The target was UPF0122 protein NE646_08690, from Eubacteriales.

Target sequence: MSKNLEIALLCDFYGELLTEKQRDCIVLYYDQDLSLGEIAENTGITRQGVRDSIKRGEATLLEMEEKLGLCRRYRQMYQGLERITQEAKNISLLNDNYNSSAEIERSVKAILETVKEIGE

Starting nanobody binder, numbered sequentially along the chain: QVQLVESGGGLVQPGGSLRLSCAASGFGLIFDVYNWVRQPPGKGLEWVSAILGSGSAKYYADSVEGRFTIIRDNDKKMVYLQMTSLKTEDTAVYYCARVDVLDSKYYYENVDPEGQGTQVTVSS

Predicted complex (target, then binder):
Amino acid sequence: MSKNLEIALLCDFYGELLTEKQRDCIVLYYDQDLSLGEIAENTGITRQGVRDSIKRGEATLLEMEEKLGLCRRYRQMYQGLERITQEAKNISLLNDNYNSSAEIERSVKAILETVKEIGE
Amino acid sequence: QVQLVESGGGLVQPGGSLRLSCAASGFGLIFDVYNWVRQPPGKGLEWVSAILGSGSAKYYADSVEGRFTIIRDNDKKMVYLQMTSLKTEDTAVYYCARVDVLDSKYYYENVDPEGQGTQVTVSS
């Protein structure tokens, strides 16, 4: 089965900006993997009405991400946190292999704790 | 980098149940698609199920739909595969794998198991 999984992800960010009908159709289609016909039976509208609601909802989700970029910004933030974590662990390893400074290790721990709090 | 560790396999009788676990670590796990794939004895990898990292979207192969349930626990950073009504053809090594949602057009694309897998054996 072939679907644009980006739409399902964007619905997590912007789903409240959709109309109730659009959101219901998108959730049934992407999250519950129902066919257009099954959604039509569940919602009581035509299959074409379901298709139209999904298309409009998809366009709204993509437009919001283009304009606001929340998904992209969160992704960039998490990628940064992962890189900071890796560099802190590299510093800890070098410290263990060179001077074993307690001051350096304490700073590494503080960095890792801060990164963990930001990423939660 | 995300590390995936599978567990929960074992020997069960046909009709039995098992719950497989996949522990994930790292940040931004909501941007991943988590997959279960399996390798039956002497065969290649076969896609089983997928779930979006947020837990919202779930997908199943026809052969397991109605019997298996994929579950995401964001608090524990776990992905589960709840298997019921197990059949001898479900015997395989099961792997957990992840794909970045923005790097894949389809949930089963570019699936490459990273862990050692967990053995499930269904026999009478």
């Amino acid at each position: 089965m072939s679907k644009n999984l980006e739409i399902a992800l964007l619905c997590d960010f912007y789903g409240e900006l959709l109309t109730e009908k659009q959101r219901d159709c998108i959730v049934l289609y992407y999250d519950q993997d129902l066919s257009l016909g099954e959604i039509a039976e569940n919602t009581g509208i035509t299959r074409q009405g379901v298709r139209d609601s999904i298309k409009r909802g998809e366009a709204t989700l993509l437009e919001m991400e283009e304009k606001l970029g929340l998904c992209r910004r969160y992704r960039q933030m998490y990628q940064g946190l992962e890189r900071i974590t890796q560099e802190a662990k590299n510093i800890s390893l070098l410290n263990d292999n060179y001077n074993s400074s307690a001051e350096i290790e304490r700073s590494v721990k503080a960095i890792l704790e801060t990164v963990k709090e930001i990423g939660e | 980098q995300v590390q995936l560790v599978e567990s929960g396999g074992g020997l069960v009788q046909p009709g039995g149940s098992l719950r497989l676990s996949c522990a994930a670590s790292g940040f931004g796990l909501i941007f991943d698609v988590y997959n279960w794939v399996r390798q039956p004895p002497g065969k290649g990898l076969e896609w089983v199920s997928a779930i979006l990292g947020s837990g919202s979207a779930k997908y199943y192969a026809d052969s397991v739909e109605g019997r298996f349930t994929i579950i995401r626990d964001n608090d524990k950073k776990m992905v589960y595969l709840q298997m019921t009504s197990l059949k001898t053809e479900d015997t395989a090594v099961y792997y957990c794998a992840r794909v970045d949602v923005l790097d894949s057009k389809y949930y089963y694309e570019n699936v490459d198991p990273e862990g050692q897998g967990t053995q499930v054996t269904v026999s009478s």

All structures and binding effects described here were computed, and would need experiments to confirm them.

The first trial made the binder mutation F27Y, where the phenylalanine lay against target Y78, L81, E82, V115, K116 and G119. Predicted binding was essentially unchanged, and F27 stayed. The tyrosine kept a backbone hydrogen bond to target E82 and most of the packing, suggesting that the ring did the work and the hydroxyl added little.

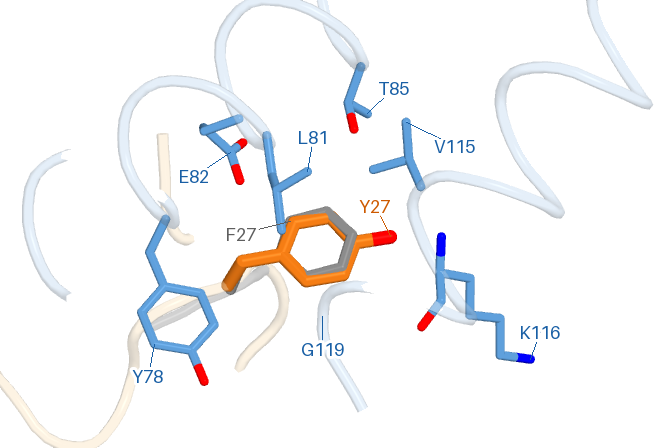
F27Y is shown with the old side chain gray, the new one orange, and target residues including Y78, L81 and E82 blue. The close-ups each come from a single predicted structure, whose polar contacts are dashed; the description keeps to bonds found in a majority of the models.

The second trial, S54Y, replaced a serine that hydrogen-bonded to target D12. Predicted binding was reduced. The variant could not be placed reliably on the target, but a bulky ring plausibly did not fit where a short hydroxyl side chain had reached the carboxylate.

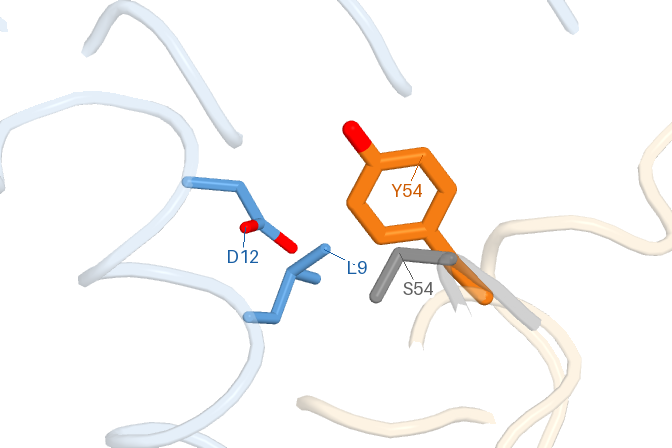
S54Y is shown beside target L9 and D12.

Next, S54D/S56T changed the same serine along with binder S56, which only grazed target A8, D12 and D31. The calculation strongly disfavored the pair and gave no dependable binding geometry. Repulsion between the new aspartate and target D12 was a likely cause, although neither mutation was tested alone.

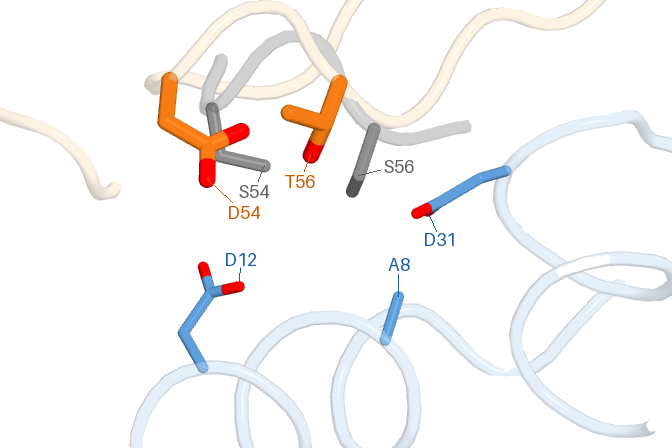
S54D/S56T is shown with target A8, D12 and D31.

Y107I exchanged a tyrosine that rested on target L5. Predicted binding stayed about the same, so the starting design remained the running best. Isoleucine touched target M1 as well as L5, apparently trading one modest hydrophobic contact for a comparable one.

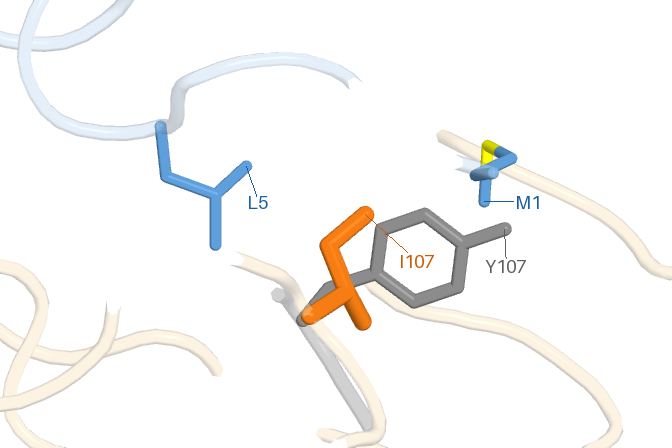
Y107I is shown with target M1 and L5.

F27N/S54D altered both the ring lying against target Y78, L81 and V115 and the serine bonded to target D12. Predicted binding was much weaker, and no trustworthy pose emerged. A small polar asparagine would cover the hydrophobic patch poorly, while aspartate would bring like charges together; either or both could have been responsible.

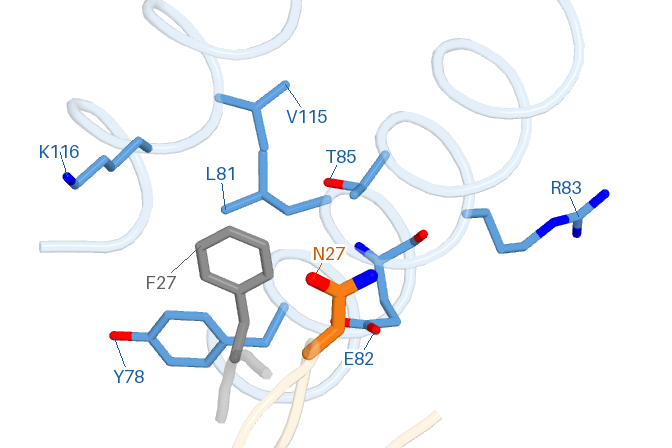
F27N is laid onto the earlier design's pose, near target Y78, L81, E82 and V115.

S54T added a methyl group to the side chain that partnered target D12. Predicted binding was improved, and this variant became the running best. Threonine preserved the hydrogen bond and also packed against D12, although binder F27 lost contact with target K116. The site seemed to reward a little more bulk, provided that a neutral hydroxyl remained close to the backbone.

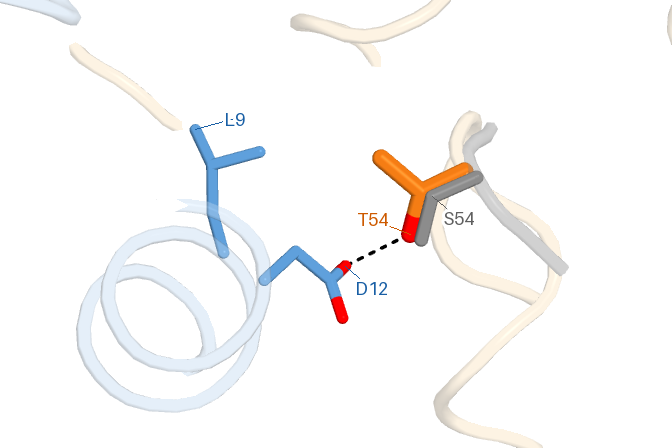
S54T is shown beside target L9 and D12.

F27Y was then tried with T54 in place, the phenylalanine now touching target Y78, L81, E82, V115 and G119. Predicted binding hardly moved, and F27 was retained. Tyrosine covered the same residues and made a backbone hydrogen bond to target E82, so the two rings again appeared interchangeable.

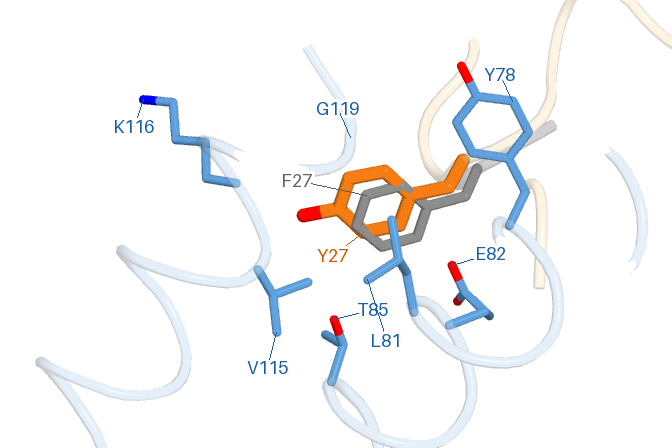
F27Y is shown among target Y78, L81, E82, V115 and G119.

G28F put a ring on a binder glycine that only brushed target Y78. By the model, this variant was far less likely to bind. Its position on the target was too uncertain to assign contacts. The loop may have lacked room for a side chain, or needed a backbone shape that glycine adopts most easily.

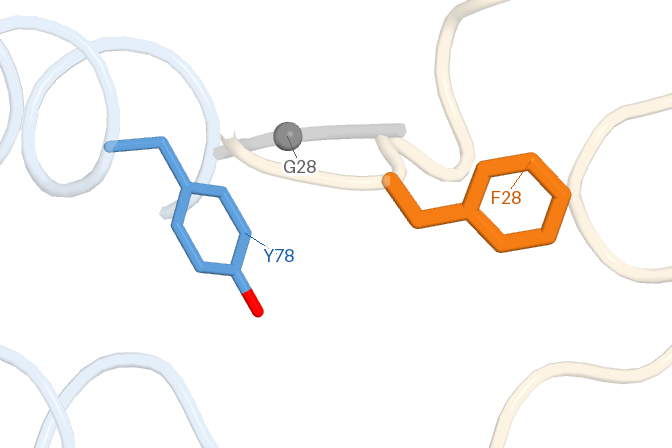
G28F is laid onto the earlier design's pose, beside target Y78.

F31E replaced a phenylalanine nestled among target L9, F13, C71, Y74, R75 and Y78. Predicted binding was greatly reduced, with no reliable arrangement of the complex. Although target R75 offered a positive charge, the pocket was largely hydrophobic, and burying a carboxylate in place of a ring was probably costly.

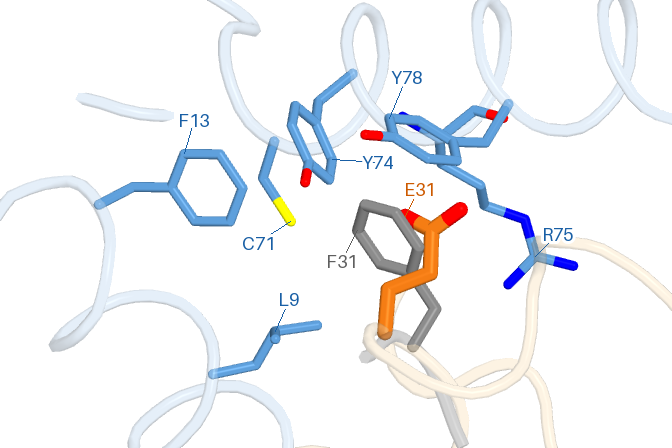
F31E is shown with target L9, F13, C71, Y74, R75 and Y78.

Y108R changed a tyrosine that had no persistent contact with the target. Predicted binding was effectively unchanged, and the mutation was dropped. Arginine found no lasting partner either, and a new backbone hydrogen bond between binder K105 and target L5 brought no evident advantage.

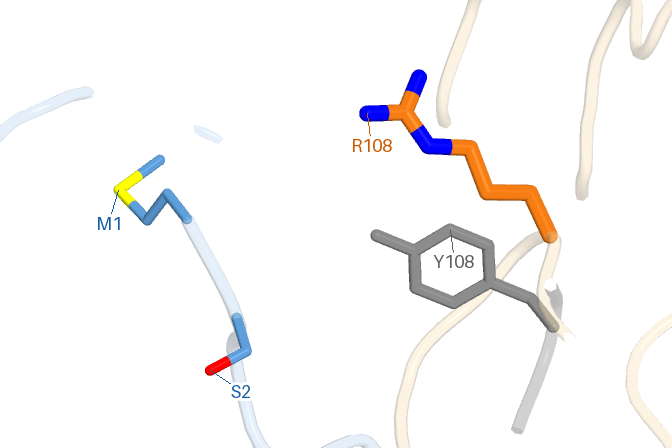
Y108R is shown near target M1 and S2.

Y59L replaced a tyrosine that lay against target M1, L5 and D33 and hydrogen-bonded to the backbone of target Y30. The calculation had no clear preference, so Y59 stayed. Leucine retained only the contacts with L5 and D33, which suggested that the hydrogen bond was dispensable.

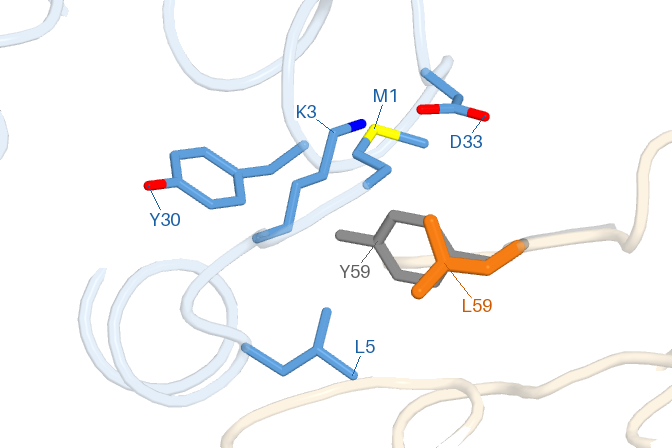
Y59L is shown with target M1, L5, Y30 and D33.

G28V returned to the glycine at the edge of target Y78. Predicted binding was weaker. Valine made no sustained contact with the target, and its branched side chain may have strained the loop. Together with G28F, this pointed to a preference for glycine's small size or flexibility.

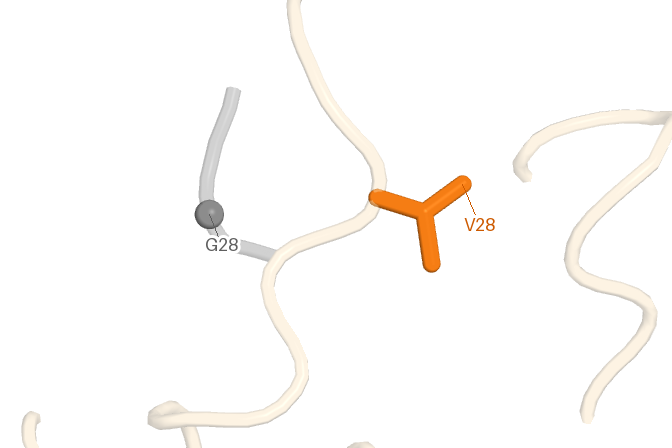
G28V is shown with the old binder laid onto the new pose and no target residue close enough to draw.

Y107N replaced a tyrosine that, in the running best, no longer touched the target consistently. The calculation favored the mutation, and it joined S54T in the running best. Asparagine made no regular contact either, but neighboring binder Y108 now settled against target L5. The benefit may therefore have come from a rearranged loop, one that isoleucine at 107 had not encouraged; direct contacts did not explain it.

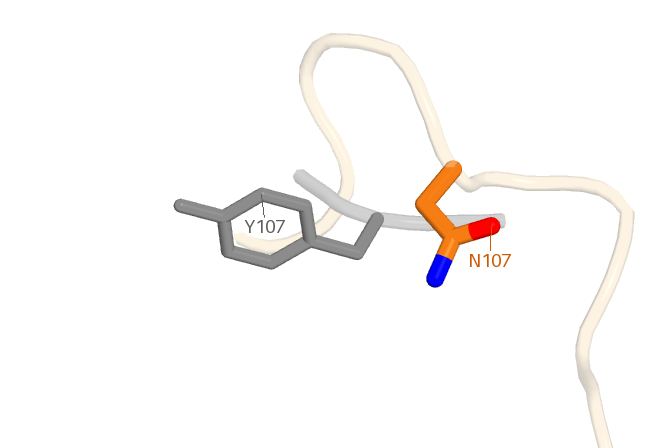
Y107N is shown with no target residue near enough to draw.

F31M/Y108F changed the ring enclosed by target L9, F13, C71, Y74, R75 and Y78, together with the tyrosine on target L5. Predicted binding was much weaker. Methionine reached only Y74 and R75, whereas binder F108 touched target M1 and L5, and binder I30 gained contact with target Y74. Poorer filling of the pocket was the likelier cause, in keeping with F31E, though the paired mutations left this unproven.

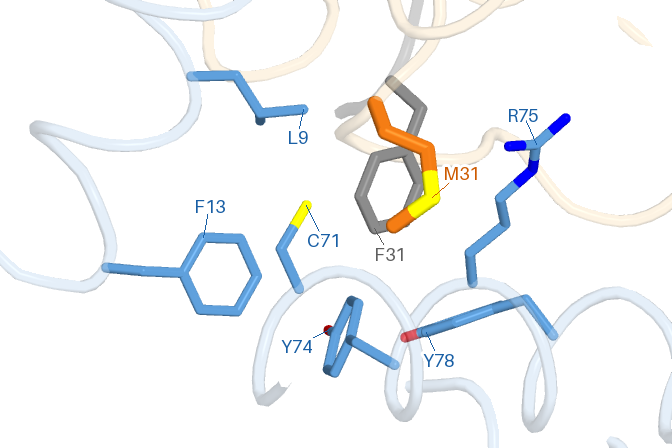
F31M is shown among target L9, F13, C71, Y74, R75 and Y78.

F27W/L102F enlarged both the ring on target Y78, L81, E82, V115 and G119 and a leucine that touched target E6 and R75. Predicted binding was stronger, and both mutations entered the running best. Tryptophan kept the old contacts, extended to target K116 and E120, and hydrogen-bonded to target T85, with a backbone hydrogen bond to E82 as well. Binder F102 added target L9 and C71 to the leucine's partners.

Elsewhere, binder Y108 gained a hydrogen bond to the backbone of target L5, while binder I30, V101 and Y106 lost contact with target F13, L5 and K3, respectively. The larger aromatic groups probably covered the target's helices more fully, but neither mutation could be credited separately.

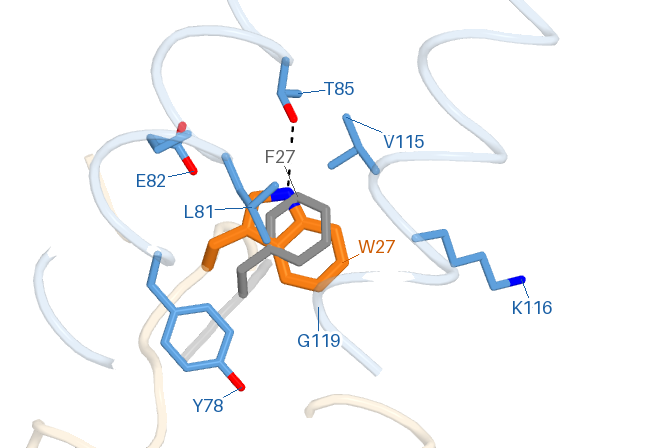
F27W is shown with target Y78, L81, E82, T85, V115 and K116.

K58R replaced a lysine whose backbone hydrogen-bonded to that of target D31. Predicted binding was about the same, and K58 was kept. Arginine made the same bond, as expected for an interaction that did not involve the side chain.

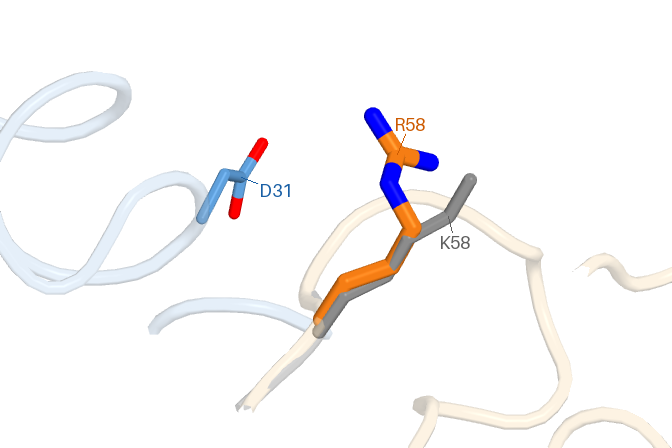
K58R is shown beside target D31.

The best design overall carried F27W/S54T/L102F/Y107N. Its predicted binding was greatly improved over the start, with moderate confidence in the modelled interface.

Final sequence: QVQLVESGGGLVQPGGSLRLSCAASGWGLIFDVYNWVRQPPGKGLEWVSAILGTGSAKYYADSVEGRFTIIRDNDKKMVYLQMTSLKTEDTAVYYCARVDVFDSKYNYENVDPEGQGTQVTVSS

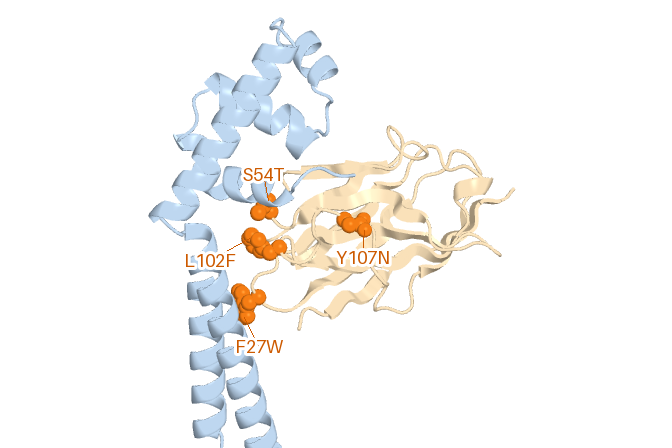
The final complex is shown with the target pale blue, the binder pale orange, and the side chains of F27W/S54T/L102F/Y107N as orange spheres.

Against this target, the predictions favored a binder with two aromatic anchors: phenylalanine at 31, in the pocket lined by target L9, F13, C71 and Y74, and a ring at 27, across target Y78, L81 and V115. Phenylalanine and tyrosine served about equally at 27, while tryptophan paired with phenylalanine at 102 did better. At binder position 54, the preference was for a small, neutral hydroxyl side chain facing target D12, with threonine ahead of serine. Glycine at 28 and asparagine at 107 were also favored, perhaps for loop shape. The salt bridge from binder D100 to target R75 was present in both the starting and final designs but went untested, while binder positions 58 and 59 tolerated the replacements tried.

The calculations argued against glutamate at 31, tyrosine at 54, and valine or phenylalanine at 28. Aspartate at 54, asparagine at 27 and methionine at 31 also looked best avoided, although that evidence came only from paired mutations.